Student: A phenylalanine on one of the target's strands lies between a strand and a helix of our 90-residue minibinder. The target is a plant small ubiquitin-related modifier.

Its sequence is MSGAAIGEEEKKSANDQSDHINLKVKSQDGNEVFFRIKRSTQLKKLMKAYCDRLSVNFNAIAFLFDDCRLKAEQTPDELEMEDGDEIDAMLHQTGGTTL

The starting binder is NKKEKEIKIRIIKIVDGLTIIGEIIIHDDGDPIYIITPIPNSGKKTKKTKKKIEKIVNRIWRRLRKLERKYRRDLRKFIIAIIIFLLLLQ

Folding the sequences together gives this model.
């Protein structure tokens, strides 16, 4: 049988690149923090690092991706995040206030 | 439950009116997290400043990726040294 389908991926470098992604966390005041993590890393580690950087409790910030609240156990792979994606960080949820 | 052991390294560099804080967090499971926090000296977040920040950050990420491939056997230790070196080399 011919070995035309030897199964070696031509772009091994692309697989290594896809193991990590770069994410941007944007706060309500427009400050940005940039992260690089493995796609299999639970977002809890990103969330904890962000909160520690701001010296706030882990529960004080809601993280949003595509307007959906992130859960600590989720990973970039599970959410199909892509390199350069943005996460919104909301300090202290404010309900809809009417005047 | 035991506290998770971690090693945290922080580098601060001032470039072009920006303060760049680079951090690496390494846990026992070997999944390092890389963090870059750019702070404009003026405190203003204009579109020009935002573009400049993104260019600097993307350059750091490109250098990190190249070095990760070069030193893949001991990535954790070499990544720490490499990020420090890249942040010091503007």
């Amino acid at each position: 049988m011919s070995g035309a389908a030897i199964g070696e991926e031509e772009k091994k470098s692309a697989n290594d690149q896809s193991d990590h992604i770069n994410l941007k966390v944007k706060s309500q005041d427009g400050n940005e923090v940039f992260f690089r993590i493995k796609r299999s890393t639970q977002l809890k580690k990103l969330m904890k690092a962000y909160c520690d950087r701001l010296s706030v409790n882990f529960n004080a910030i809601a993280f949003l991706f595509d307007d959906c609240r992130l859960k600590a156990e989720q990973t970039p792979d599970e959410l199909e995040m892509e390199d350069g994606d943005e996460i919104d960080a909301m300090l202290h949820q404010t309900g809809g206030t009417t005047l | 439950n035991k506290k998770e052991k971690e090693i945290k390294i922080r580098i601060i560099k001032i470039v072009d009116g920006l303060t760049i804080i680079g951090e690496i967090i390494i846990h026992d499971d070997g999944d390092p997290i890389y963090i870059i926090t750019p702070i404009p000296n003026s405190g203003k977040k204009t579109k020009k400043t935002k573009k400049k920040i993104e260019k600097i950050v993307n350059r750091i990420w490109r250098r990190l990726r190249k070095l990760e491939r070069k030193y893949r056997r001991d990535l954790r230790k070499f990544i720490i040294a490499i990020i420090i070196f890249l942040l010091l080399l503007q």

Tutor: That is target Phe34. The binder's third strand pairs with its backbone and that of target Arg36, while binder acids meet target Lys38, Lys45 and Arg53. All structures and outcomes here are computed predictions, with no binding measured. Each trial alters the template, the best design so far.

Student: In what direction, if any, would p.Glu23Asp + p.Ile35Met + p.Thr37Ile + p.Glu68Arg move binding?

Tutor: Upward, by prediction, so this becomes the template. On the third strand, Met35 keeps isoleucine's contact with target Phe35 and adds Val33, Ala49 and Arg53. Binder Ile37 trades a hydrogen bond to target Arg53 for packing against it and Val33. Binder positions 23 and 68 lose salt bridges to target Arg53 and Arg36, so broader nonpolar contact may outweigh those losses.

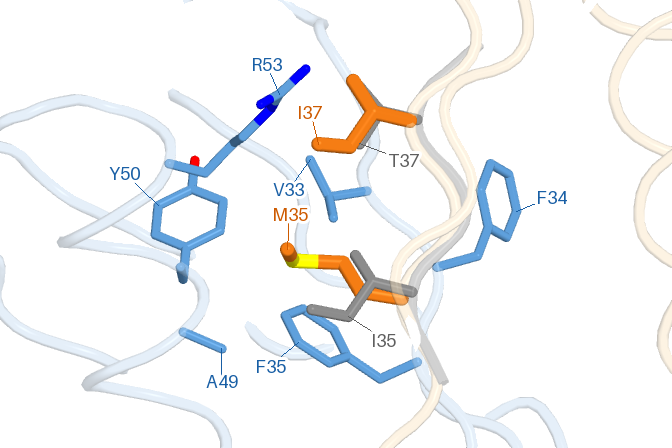
Mutations p.Ile35Met + p.Thr37Ile, old side chains gray and new orange, with target Val33, Phe35, Ala49 and Arg53 in blue. Dashes in these pictures mark polar contacts in a single prediction; some don't hold up in repeat predictions, and the text doesn't count them.

Student: Is the interaction likely to be reinforced by p.His27Asp + p.Asp29Glu + p.Tyr34Ala?

Tutor: No, it is predicted to be badly undermined. Binder positions 27 and 29 largely release target Lys45. Binder Ala34 loses tyrosine's packing and backbone bond with target Arg36, touching Phe35 instead as the binder shifts.

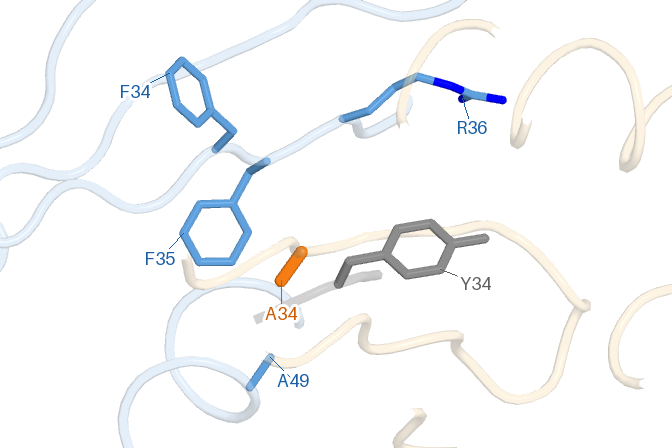
Mutation p.Tyr34Ala beside target Phe34, Phe35 and Arg36.

Student: Would p.Asp29Ile + p.Asp31Glu + p.Glu54Ala + p.Arg68Tyr strengthen the grip?

Tutor: No, the modelled grip weakens greatly, with no reliable placement. Nonpolar side chains cannot replace the salt bridges from binder Asp29 and Glu54 to target Lys45 and Lys24, which may contribute.

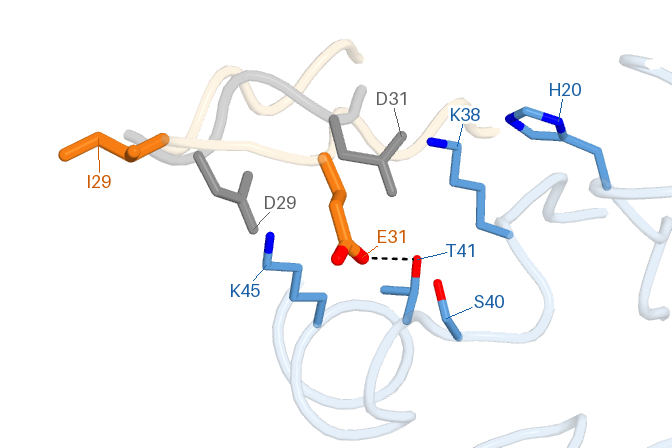
Mutations p.Asp29Ile + p.Asp31Glu with target Lys38, Thr41 and Lys45.

Student: With p.His27Asp + p.Pro32Ile + p.Met35Ile + p.Pro38Val, is binding tightened or loosened?

Tutor: Loosened, the prediction says. Binder Ile35 keeps only target Phe35 from methionine's wider patch. That loss may outweigh a new salt bridge from binder Asp27 to target Lys45 and a backbone bond from binder Val38 to target Glu32.

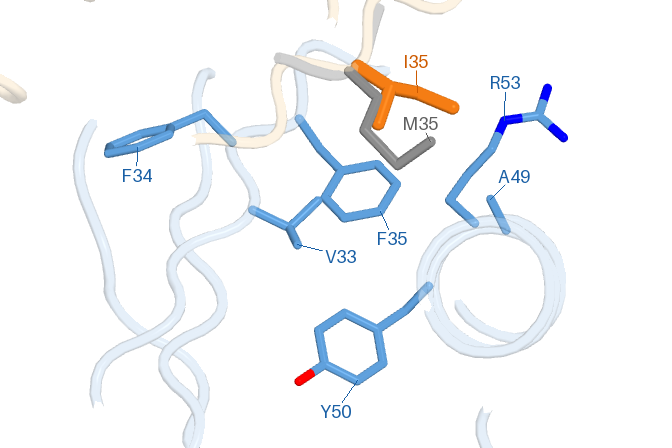
Mutation p.Met35Ile with target Val33, Phe35, Ala49 and Arg53.

Student: Which way would p.Asp31Arg + p.Pro32Val + p.Met35Lys + p.Arg65Asp move binding?

Tutor: Steeply downward, as computed, and the docking is uncertain. Binder Lys35 would bring charge into a largely nonpolar patch beside target Arg53, and binder Arg31 would approach target Lys38. Either could be unfavorable.

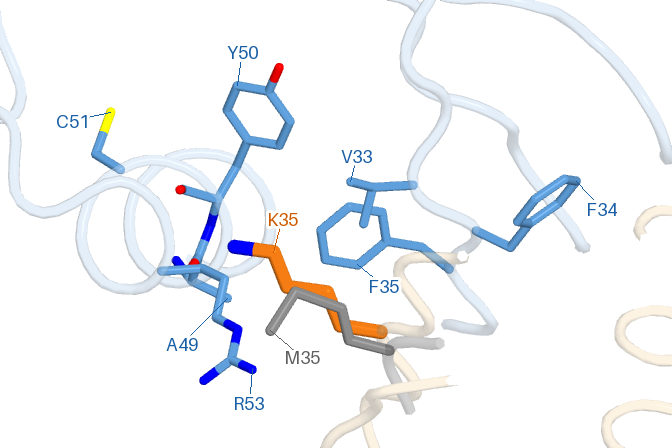
Mutation p.Met35Lys laid onto the template's pose, with target Val33, Phe35 and Arg53.

Student: Is p.Arg10Thr + p.Tyr34Phe + p.Lys52Ile likely to reinforce the interaction?

Tutor: Yes, reinforcement is predicted, and all three join the template. On the first strand, Thr10 hydrogen-bonds to target Arg53 where arginine puts like charges together, a plausible gain. Binder Asp23 also forms a salt bridge with Arg53. Binder Phe34 preserves tyrosine's contacts with target Arg36, while position 52 has no lasting contact either way.

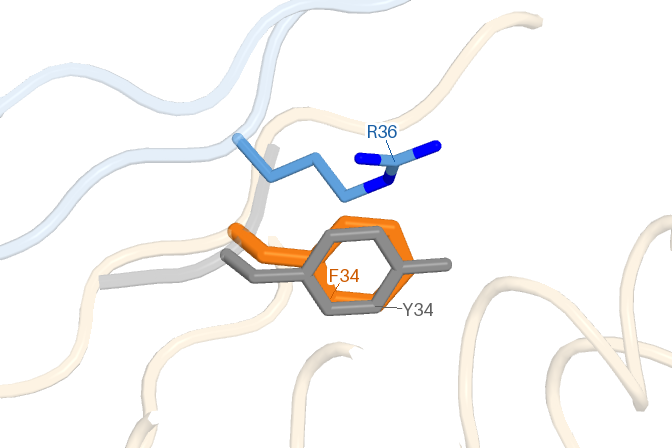
Mutation p.Tyr34Phe beside target Arg36.

Student: Would p.Glu6Arg + p.Ile21Val + p.Asp23Glu + p.Ile53Phe give a stronger hold?

Tutor: No, a far weaker one is expected. Reversing the charge at binder position 6 removes its salt bridge to target Lys48, perhaps the main cost, and Val21 loses a faint touch on target Arg53. Binder Glu23 still pairs with that arginine, and binder Phe53 still meets target Phe34.

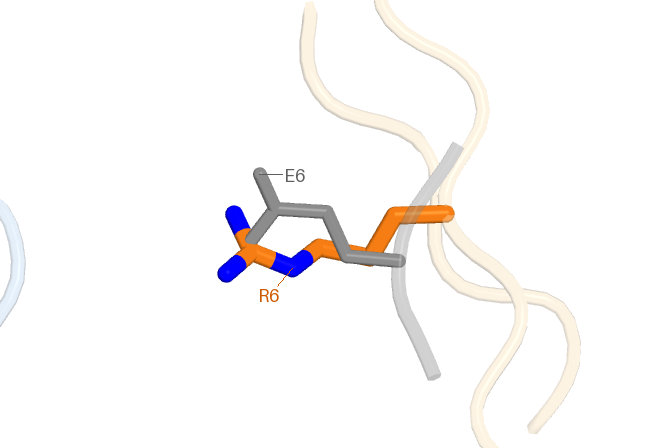
Mutation p.Glu6Arg, with the old binder laid onto the new pose and no target residue near enough to draw.

Student: Does p.Pro38Gly + p.Ile53Ala + p.Val57Asn + p.Arg69Asn tighten or loosen binding?

Tutor: It loosens predicted binding considerably. Binder Pro38, Ile53 and Val57 surround target Phe34. Glycine and alanine abandon the ring, and asparagine leaves it a polar neighbor, suggesting that nonpolar cover matters. Binder position 69 loses only glancing contacts with target Ala14 and Gln17.

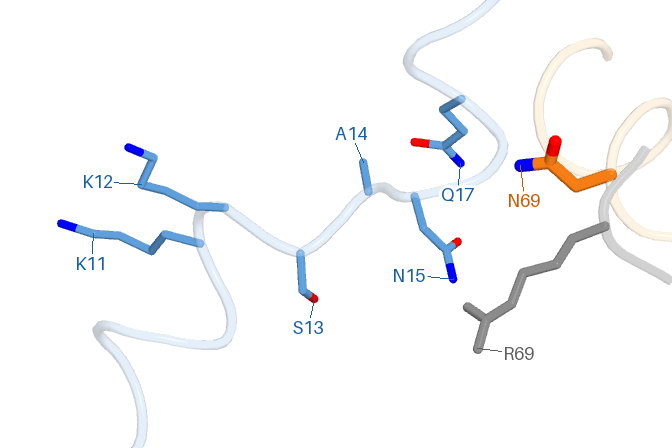
Mutation p.Arg69Asn with target Ser13, Ala14 and Gln17.

Student: Where would p.Thr10Arg + p.His27Tyr + p.Ile33Asn + p.Lys45Thr take binding?

Tutor: Far downward in the prediction, with no trustworthy arrangement. Binder Ile33 normally rests against target Ile37 and Lys45, which polar asparagine may suit poorly. Binder Arg10 could also restore repulsion with target Arg53.

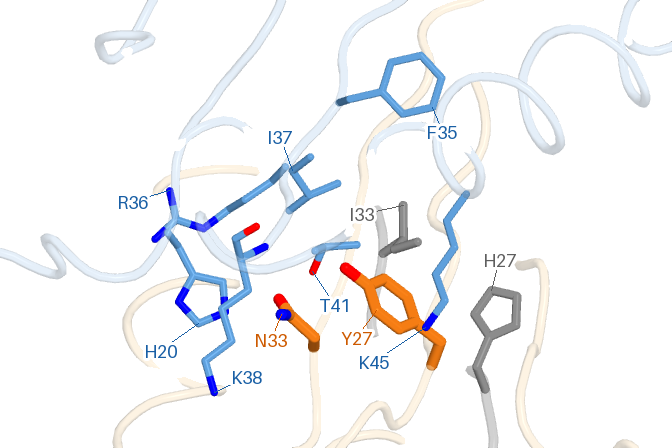
Mutations p.His27Tyr + p.Ile33Asn laid onto the template's pose, with target Ile37 and Lys45.

Student: Should p.Asp23Glu + p.Ile33Lys + p.Lys45Tyr + p.Arg72Gln reinforce the interaction?

Tutor: No, the computed interaction is severely undermined and its geometry unresolved. Binder Lys33 would put positive charge beside target Lys45. Replacing the binder's own Lys45 may also cost its loop hydrogen bonds to target Asn31 and the backbone of target Asp29.

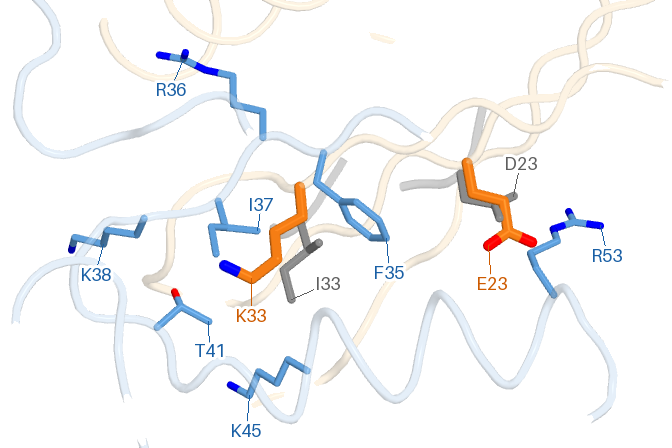
Mutations p.Asp23Glu + p.Ile33Lys laid onto the template's pose, with target Ile37, Lys45 and Arg53.

Student: Would p.Glu6Tyr + p.His27Gln + p.Phe34Leu + p.Pro38Tyr strengthen the grip?

Tutor: No, the predicted grip is much weaker. The binder moves: its residue 34 leaves target Arg36 for Phe35, Ile37, Lys45 and Leu46, and its residue 38 leaves target Phe34 for Val33 and Arg53. Binder positions 6 and 27 disengage. The new contacts apparently cannot replace the original strand pairing.

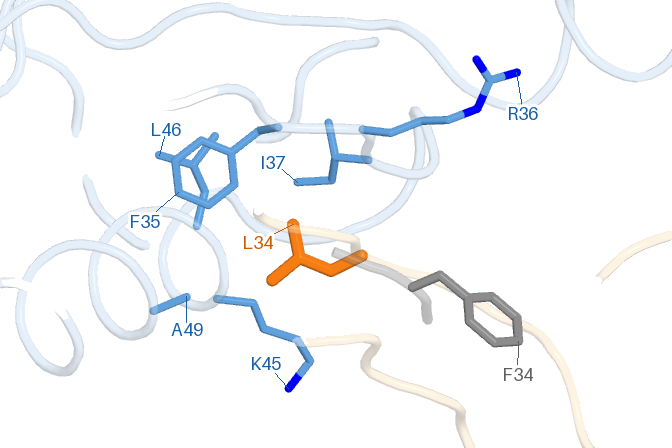
Mutation p.Phe34Leu with target Phe35, Ile37 and Lys45, the old binder laid onto the new pose.

Student: With p.Asp23Gly + p.Asp31Phe + p.Ile53Leu, is binding tighter or looser?

Tutor: Much looser, as modelled, without a dependable fit. The binder gives up acids beside target Arg53 and Lys38, probably harming the charge match, and reshapes a helix side chain that covers target Phe34.

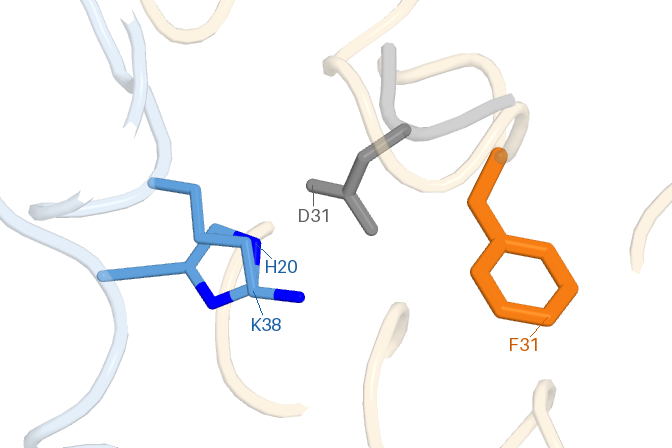
Mutation p.Asp31Phe laid onto the template's pose, with target His20 and Lys38.

Student: In what direction would p.Glu4Gln + p.Glu6Lys + p.Asp31Arg + p.Pro38Lys move binding?

Tutor: Sharply downward, by prediction, leaving the binder's position unclear. Its acids near target Lys45, Lys48 and Lys38 turn neutral or positive, so repulsion is plausible. A charged lysine also replaces the proline against target Phe34.

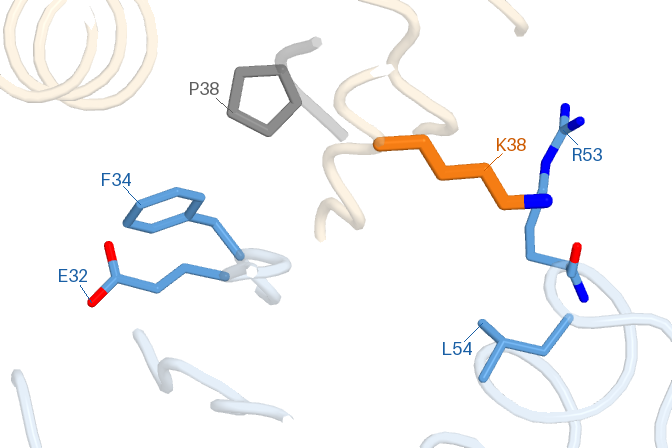
Mutation p.Pro38Lys laid onto the template's pose, with target Glu32, Phe34 and Arg53.

Student: Is the interaction likely to be reinforced by p.Lys3Asp + p.His27Tyr + p.Arg68Glu?

Tutor: No, it is expected to stay about the same, and the template stands. Binder position 3 remains off the interface, and Tyr27 leans on target Lys45 as histidine does. Binder Glu68 gains contact with target His20 and a salt bridge to Arg36; the contacts do not explain why this brings no benefit.

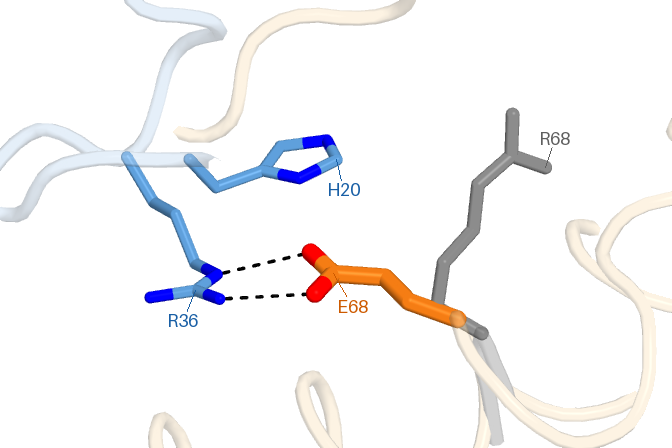
Mutation p.Arg68Glu with target His20 and Arg36, the old binder laid onto the new pose.

Student: Would p.His27Tyr + p.Asp31Arg + p.Ile33Val + p.Trp61Tyr strengthen the hold?

Tutor: No, the modelled hold is far weaker, with no convincing placement. Binder Trp61 spans target Asn22, Phe34, Phe35 and Arg36. Shrinking it and binder Ile33 may leave gaps, while binder Arg31 could repel target Lys38.

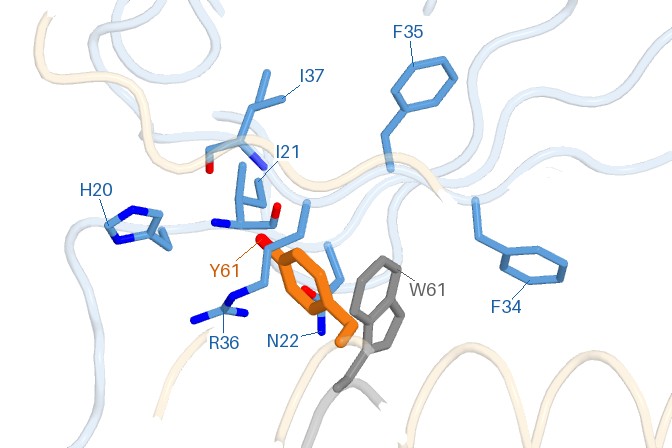
Mutation p.Trp61Tyr laid onto the template's pose, with target Asn22, Phe34, Phe35 and Arg36.

Student: Is binding tightened or loosened by p.Ile21Trp + p.Ile33Gln + p.Lys45Asn?

Tutor: Greatly loosened, in a prediction too uncertain to assign contacts. The binder gains bulk near target Arg53, turns polar against target Ile37 and shortens the side chain reaching target Asn31. Any of these could contribute.

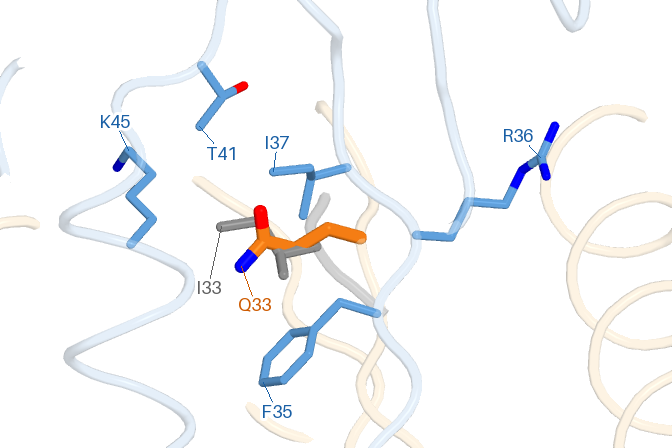
Mutation p.Ile33Gln with target Ile37, Thr41 and Lys45.

Student: Which design comes out best?

Tutor: The one carrying p.Arg10Thr + p.Glu23Asp + p.Tyr34Phe + p.Ile35Met + p.Thr37Ile + p.Lys52Ile + p.Glu68Arg. It is predicted to bind far better than the start, with a confidently modelled interface.

Its sequence is NKKEKEIKITIIKIVDGLTIIGDIIIHDDGDPIFMIIPIPNSGKKTKKTKKIIEKIVNRIWRRLRKLRRKYRRDLRKFIIAIIIFLLLLQ

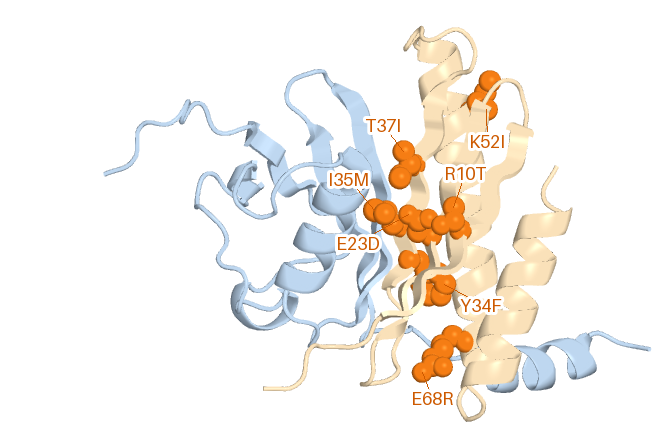
The final complex, target pale blue and binder pale orange, with side chains that differ from the start as orange spheres.

Student: What does this target want from a binder?

Tutor: Mutations always come in groups here, so individual roles are inferences. The predictions favor a strand paired with target Phe34 and Arg36, carrying nonpolar side chains: binder Ile33, an aromatic ring at 34, the long Met35 and Ile37. Binder Pro38, Ile53, Val57 and Trp61 then enclose target Phe34.

Around that core, they favor binder acids at 6, 23, 29 and 31, facing target Lys48, Arg53, Lys45 and Lys38 respectively. Binder Thr10 and Lys45 supply hydrogen bonds to target Arg53 and Asn31. They disfavor adding positive charge opposite the basic patch, putting polar side chains at binder positions 33 or 35, and stripping the cover from target Phe34.